Student: The target, a GYF domain-containing protein from an unclassified Caudoviricetes virus, offers a greasy patch bordered by charged side chains and a strand edge. How can a minibinder satisfy all of these?

The target sequence is MKIALDYDGTYTQDPEIWDLFLYNFWQRGHDVRVVTHRHAELDKIEDLPLGTQIIYTDGVAKKWYCEHREPFWVPDIWIDDKPKGILENGPLDMETIQKWRDNGYK

The starting binder is QDFDEEFGEAFQEFLEALSKFFRGLSKEVRKRMRKIFKKKVIIPSDEEEDGREFNKELLELLQ

This is the structural model for those sequences.
Amino acid sequence: MKIALDYDGTYTQDPEIWDLFLYNFWQRGHDVRVVTHRHAELDKIEDLPLGTQIIYTDGVAKKWYCEHREPFWVPDIWIDDKPKGILENGPLDMETIQKWRDNGYK
Amino acid sequence: QDFDEEFGEAFQEFLEALSKFFRGLSKEVRKRMRKIFKKKVIIPSDEEEDGREFNKELLELLQ
């Protein structure tokens, strides 16, 4: 199954335990990826296990982003400590919004 | 309690996967993992509105 794991406030609370979760679920054939509101160019995640797939939504609501942007990977389950960020945008500035649009997503 | 028909298939599949994962852990690691899941919201993508009731049932099923 496809599982979206939050990073800030979830993985970061106990990386060792979440690494164990990631490795065990991957070994059983589950597709677990990190989905974060972080901006890929400003706030890269550098401490995840090698080979972890990361979806940066640049502050865009996670569900909308996953449905409408590459890689079009829509999870079956969300694991998140701030579930509002799944359906609602985080803080966005106009420069960030314009950059997202300039990448051809519309 | 079993919520077979009242929870979506994605949540039931996740519970089974998580249960198998937990039973493969040592007792000490299971306790630590339970504490972590106590603080998380698990939301099935197929239209579940609020994951807090799911977290409660999840913790009961996993002990």

Tutor: We can compare binder replacements with the parent sequence, the best design so far. All structures and effects come from computed models, not measurements.

Student: The binder's Ala17 touches target Phe25, Arg32 forms salt bridges with target Asp14 and Glu16, and Val29 and Ile42 only graze the target. True or false: A17Y+V29M+R32F+I42T weakens binding.

Tutor: True, severely, the prediction says. No reliable pose emerges. The lost salt bridges may matter, but no replacement is isolated.

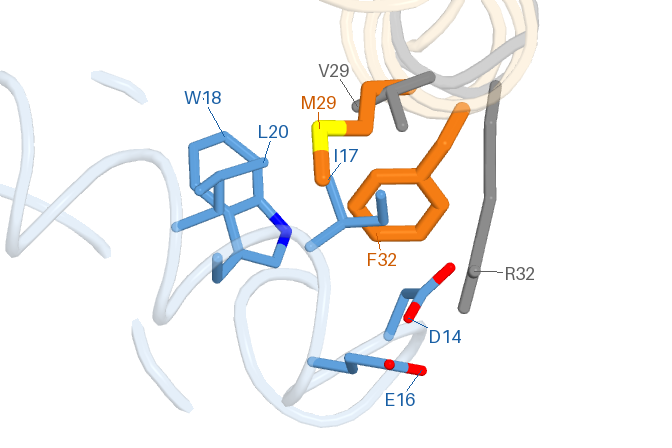
R32F and V29M, overlaid on the parent's pose near target Asp14, Glu16 and Ile17, with old side chains gray, new ones orange and target residues blue. Dashes in these pictures mark polar contacts in a single prediction; only those that persist from model to model count as bonds in the text.

Student: Besides Arg32, the binder's Ile36 and Phe37 meet target Trp18, and Ile43 pairs with target Trp78. Should I expect R32I+I36N+F37Y+I43M to boost binding?

Tutor: No, expect a steep decline, with no trustworthy pose. Removing the charge while adding polar groups to a greasy surface may explain it.

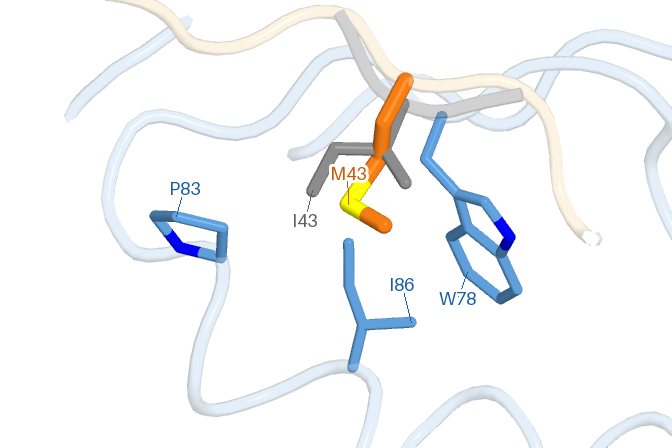
I43M near target Trp78, Pro83 and Ile86.

Student: F11V+R32H+I36Y+I43L changes three of those again, plus the binder's Phe11, which brushes target Ile77. Does it hold on more tightly?

Tutor: No, its predicted grip loosens. Leu43 keeps the strand pairing, but His32 lacks the salt bridges and Tyr36 misses target Trp18; either could contribute.

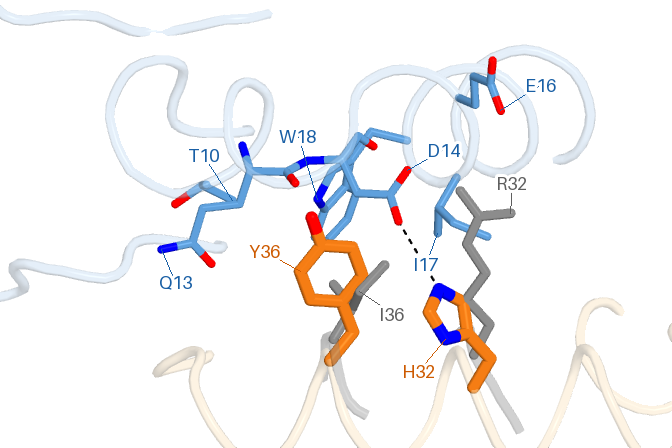
I36Y and R32H near target Asp14, Glu16, Ile17 and Trp18.

Student: The binder's Phe14 nestles among target Met1, Ile3, Phe25, Ile77 and Ile79, and Lys40 hydrogen-bonds to target Gly9 and Gln13. True or false: F14Y+R32P+F37L+K40M binds less well.

Tutor: True, in the model. Tyr14 hydrogen-bonds to target Asp76 but leaves much of the hydrophobic pocket, Leu37 hardly reaches target Trp18, and Pro32 and Met40 lose their polar bonds. The blame could be shared.

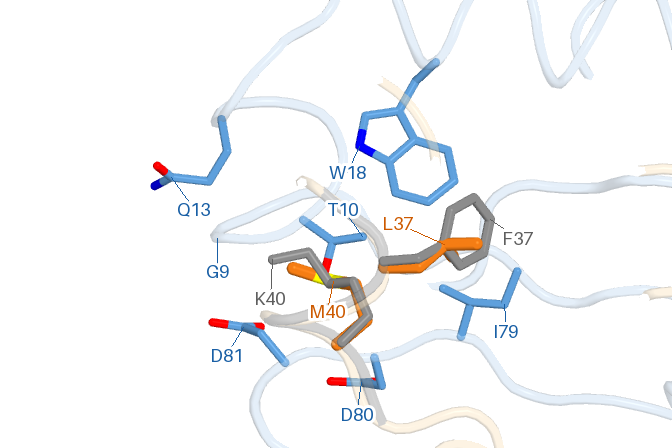
K40M and F37L near target Gly9, Gln13, Trp18 and Asp81.

Student: F14I+F37R+I43V+S45Y alters both those phenylalanines, the strand, and the binder's Ser45, which hydrogen-bonds to target Pro75, Asp76 and Trp78. Should I expect a boost?

Tutor: No, expect a large drop; the model finds no convincing pose. Putting charge against the target's aromatic rings is one possible cause.

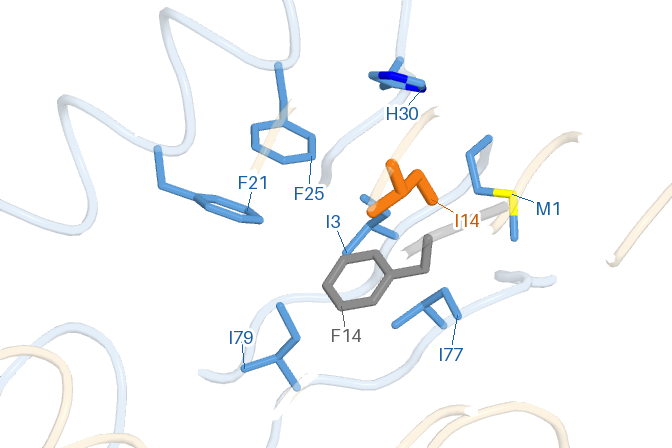
F14I near target Met1, Ile3, Phe25 and Ile77.

Student: The binder's Ala10 skims target Met1, Asp76 and Ile77. Does A10G tighten the hold?

Tutor: Seemingly not; the predicted grip stays similar. Gly10 remains peripheral, so the methyl group probably contributes little.

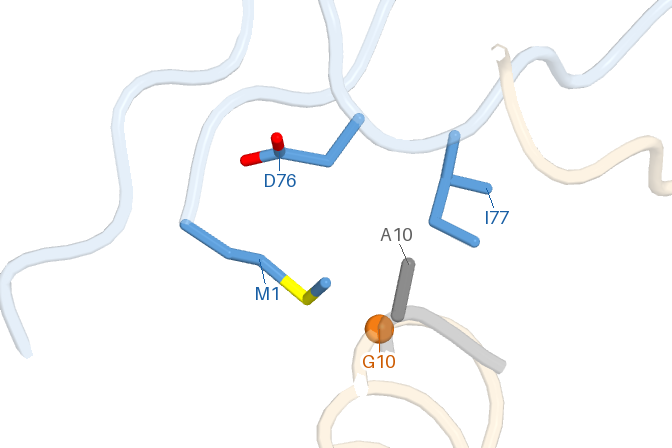
A10G near target Met1, Asp76 and Ile77.

Student: Along the helix carrying Phe11 and Phe14, the binder's Glu13 touches target Met1, and Phe21 lies against target Leu20, Phe21, Asn24 and Phe25. True or false: F11Y+E13L+F14I+F21I weakens binding.

Tutor: True, and the predicted loss is large, leaving no dependable pose. Isoleucines may cover this patch less well than broad rings.

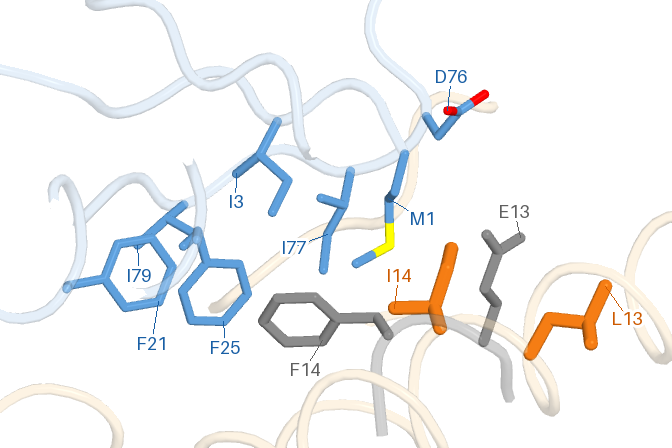
F14I and E13L near target Met1, Ile3, Phe25 and Ile77.

Student: The binder's Ile36 rests on target Asp14, Ile17 and Trp18. Should I expect I36V to boost binding?

Tutor: Yes, a boost is predicted, and this becomes the parent sequence. Val36 keeps those partners, while binder Ile42 gains target Ile79 and binder Leu25 loses target Leu20. Perhaps the smaller side chain lets the binder settle differently.

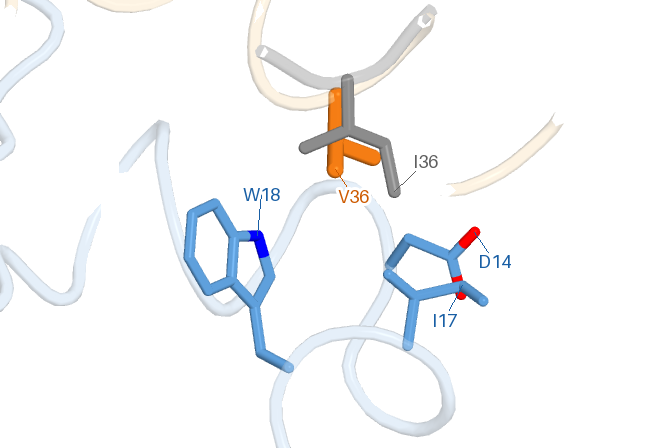
I36V near target Asp14, Ile17 and Trp18.

Student: The binder's Arg32 still bridges target Asp14 and Glu16. Does R32F alone hold on more tightly?

Tutor: No, the predicted grip is far looser, without a credible pose. This step isolates the position: a phenyl ring cannot pair with carboxylates. Histidine and proline variants kept a pose, though, so lost charge may not be the whole explanation.

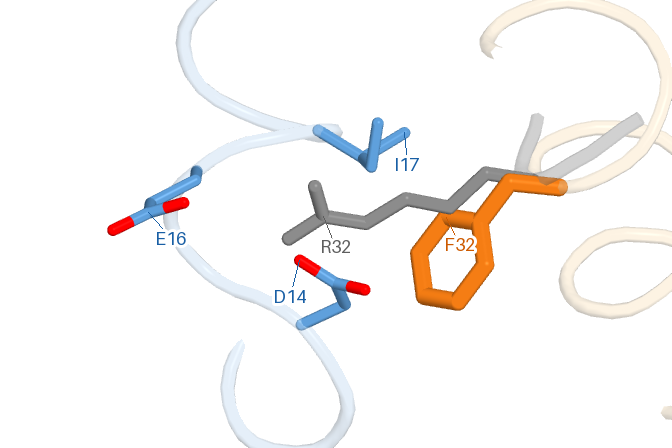
R32F near target Asp14, Glu16 and Ile17.

Student: The binder's Gly51 sits in a loop with no lasting target contact. True or false: G51A binds less well.

Tutor: False; it is predicted to bind about as well. Ala51 also stays clear of the target.

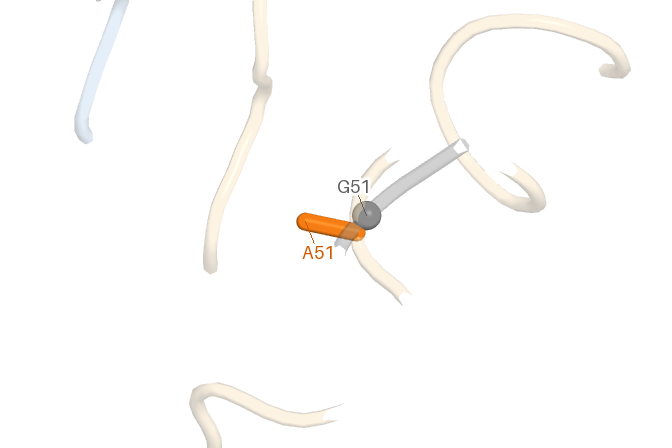
G51A, with no target residue close enough to draw.

Student: The binder's Lys20 grazes target Arg28, Met33 touches target Ile17, Lys40 bonds to target Gly9 and Gln13, and Val41 pairs with target Asp80. Should I expect a boost from K20E+M33L+K40A+V41L?

Tutor: Yes, the model favors it, and all four enter the parent sequence. Glu20 forms a salt bridge with target Arg28, plausibly turning repulsion into attraction. Leu33 and Leu41 keep their partners. Ala40 gives up the hydrogen bonds, while binder Lys39 reaches target Gln13. No replacement earns sole credit.

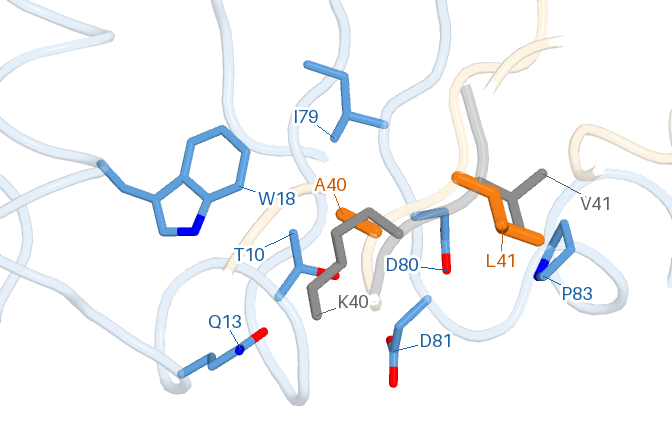
K40A and V41L near target Gln13, Asp80, Asp81 and Pro83.

Student: E13F+F14R+E20Q+F21I changes that new bridge, the binder's contact with target Met1, and both its rings against target Phe25. Is the hold tighter?

Tutor: No, it is modelled as far looser. Phe13 and Gln20 make no stable contact, Ile21 loses target Leu20 and Phe21, and Arg14 bonds to target Asp76's backbone, losing much of the pocket. Burying its charge there would probably be costly.

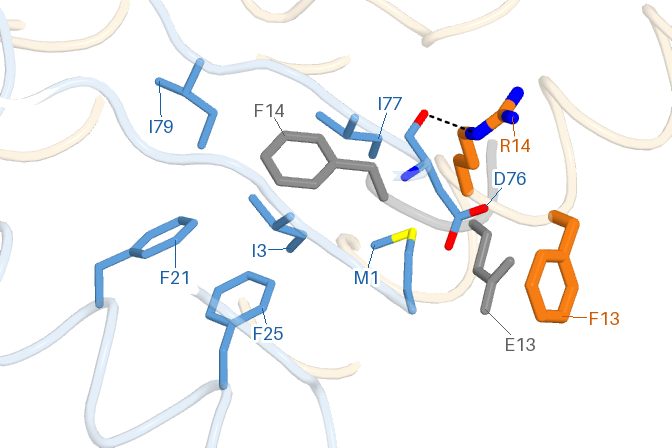
F14R and E13F near target Met1, Phe25, Asp76 and Ile77.

Student: The binder's Glu6 and Glu48 have no steady partners, Val29 brushes target Ile17 and Leu20, and Ile42 touches target Ile77 and Ile79. True or false: E6G+V29L+I42V+E48I weakens binding.

Tutor: False; predicted binding improves, giving a new parent sequence. Leu29 now presses against target Ile17 and Leu20, and Ile48 reaches target Lys63, Ile86 and Leu87. That added hydrophobic coverage may outweigh Val42's lighter touch; Gly6 contacts nothing.

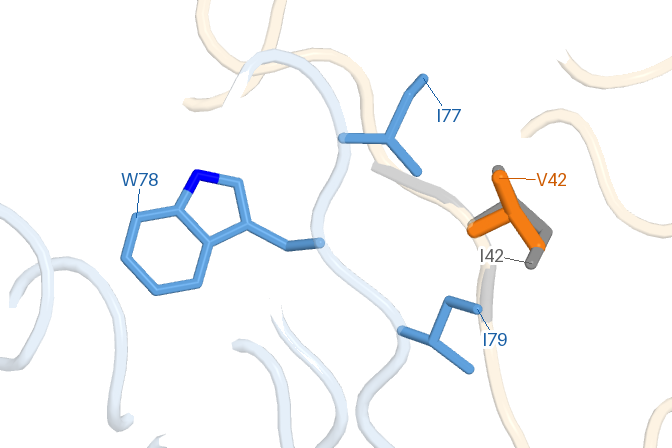
I42V near target Ile77, Trp78 and Ile79.

Student: The binder's Phe14 fills its pocket, Ala40 skims target Thr10 and Trp18, Pro44 touches target Ile77, and Ser45 bonds at the strand's end. Should I expect F14M+A40Y+P44K+S45H to help?

Tutor: No, expect a sharp decline. Tyr40 and His45 add contacts, but Met14 loses target Ile77 and Ile79, Lys44 scarcely touches, and the binder's second helix sheds packing. The bulkier residues may disturb the overall fit.

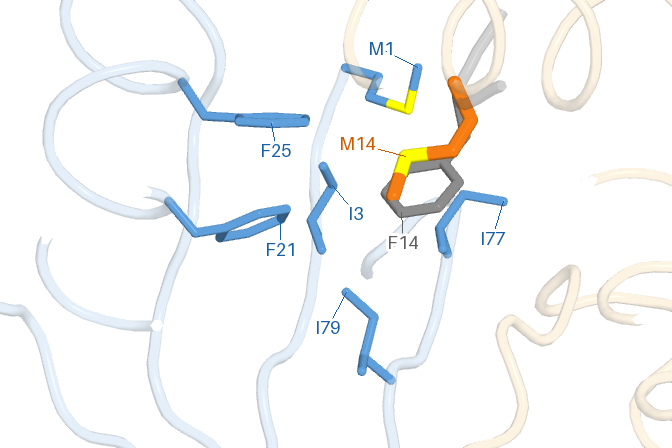
F14M near target Phe21, Phe25, Ile77 and Ile79.

Student: The binder's Arg52, in its third helix, has no steady target contact. Does R52E hold on more tightly?

Tutor: Seemingly not; the computed grip is similar. Glu52 finds no partner either, which probably explains why reversing the charge matters little.

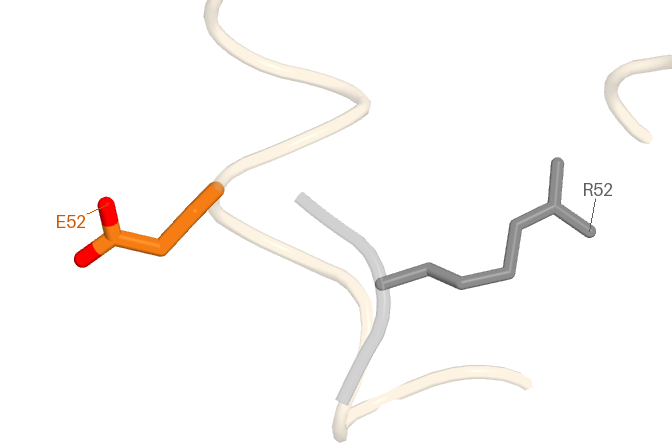
R52E, with the old binder laid onto the new pose and no target residue close enough to draw.

Student: The binder's Phe21 covers target Leu20 and Phe25, Leu33 and Val36 meet target Ile17, and Glu49 grazes target Leu87. True or false: F21K+L33M+V36P+E49L binds less well.

Tutor: True, far less well by prediction. Lys21 and Leu49 make no lasting contact, and binder Leu29 comes away too. Met33 and Pro36 still touch target Ile17, but losing the ring and putting proline in a helix could both hurt.

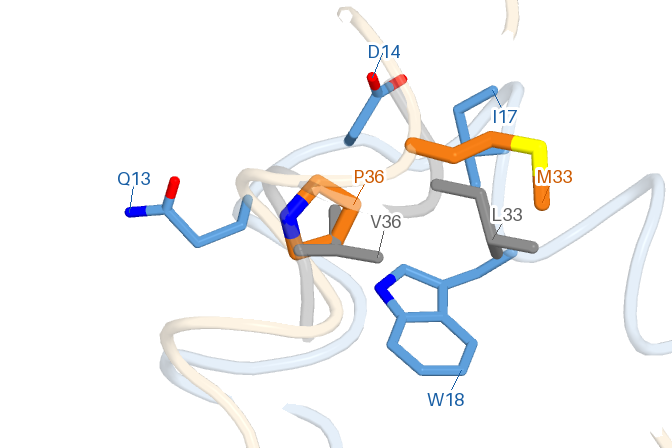
V36P and L33M near target Gln13, Ile17 and Trp18.

Student: The binder's Ala17 lies against target Phe25. Should I expect a boost from A17T?

Tutor: No, expect little change. Thr17 keeps that contact and hydrogen-bonds to target His30, perhaps only repaying the cost of shedding water.

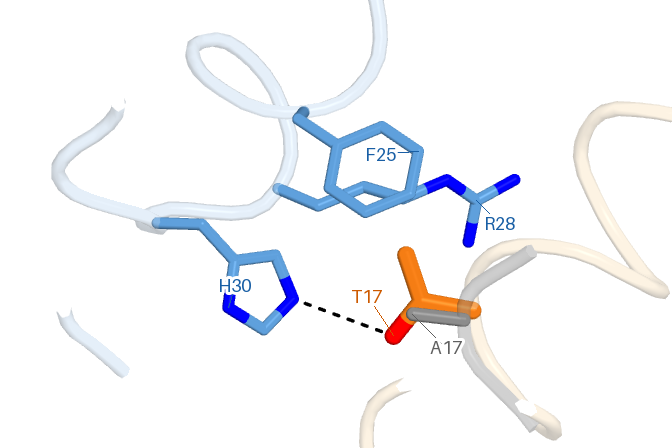
A17T near target Phe25, Arg28 and His30.

Student: The binder's Gly8, Gln12 and Gly24 lack steady partners, while Ile43 pairs with target Trp78 and touches target Pro83. Does G8P+Q12K+G24S+I43T hold on more tightly?

Tutor: Seemingly yes, in the model, so it becomes the parent sequence. Thr43 keeps the backbone pairing but loses target Pro83, and Ser24 brushes target Asn24. Binder Phe37 gains target Ile79, and binder Val42 gains target Ile77. These contacts don't clearly explain the gain; replacing glycines might stiffen the binder.

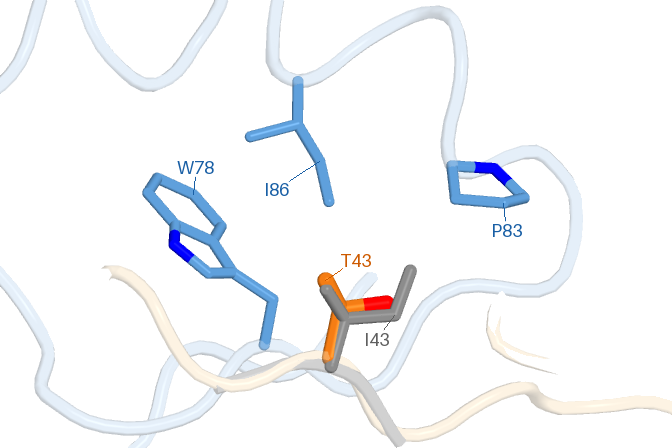
I43T near target Trp78, Pro83 and Ile86.

Student: Which design is best overall?

Tutor: That one, which is predicted to bind far better than the start: QDFDEGFPEAFKEFLEALSEFFRSLSKELRKRLRKVFKKALVTPSDEIEDGREFNKELLELLQ

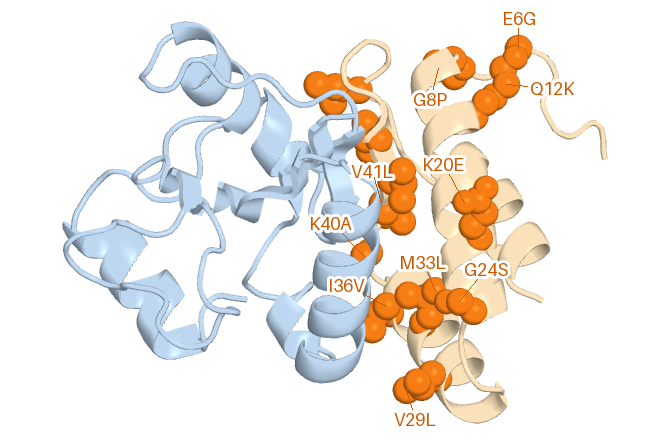
The final complex, with the target pale blue, the binder pale orange and side chains differing from the start as orange spheres.

Student: So what does this target want?

Tutor: The predictions favor aromatic rings at binder positions 14, 21 and 37, over the target's hydrophobic patch around Trp18, Phe21, Phe25 and Ile79, although these were only changed in combinations. They favor compact valine at 36, and the best design adds leucines at 29 and 33 against target Ile17, with isoleucine at 48 by target Ile86 and Leu87.

At the rim, they favor Arg32 opposite target Asp14 and Glu16, and probably Glu20 opposite target Arg28. Binder residues 41, 43 and 45 pair with the target's strand through their backbones, allowing some side-chain variety.

Avoid phenylalanine at 32 and, more tentatively, charges in place of the rings, proline in the second helix, or added bulk at 40 and 45 together. The predictions favor keeping the core fit intact over simply adding contacts.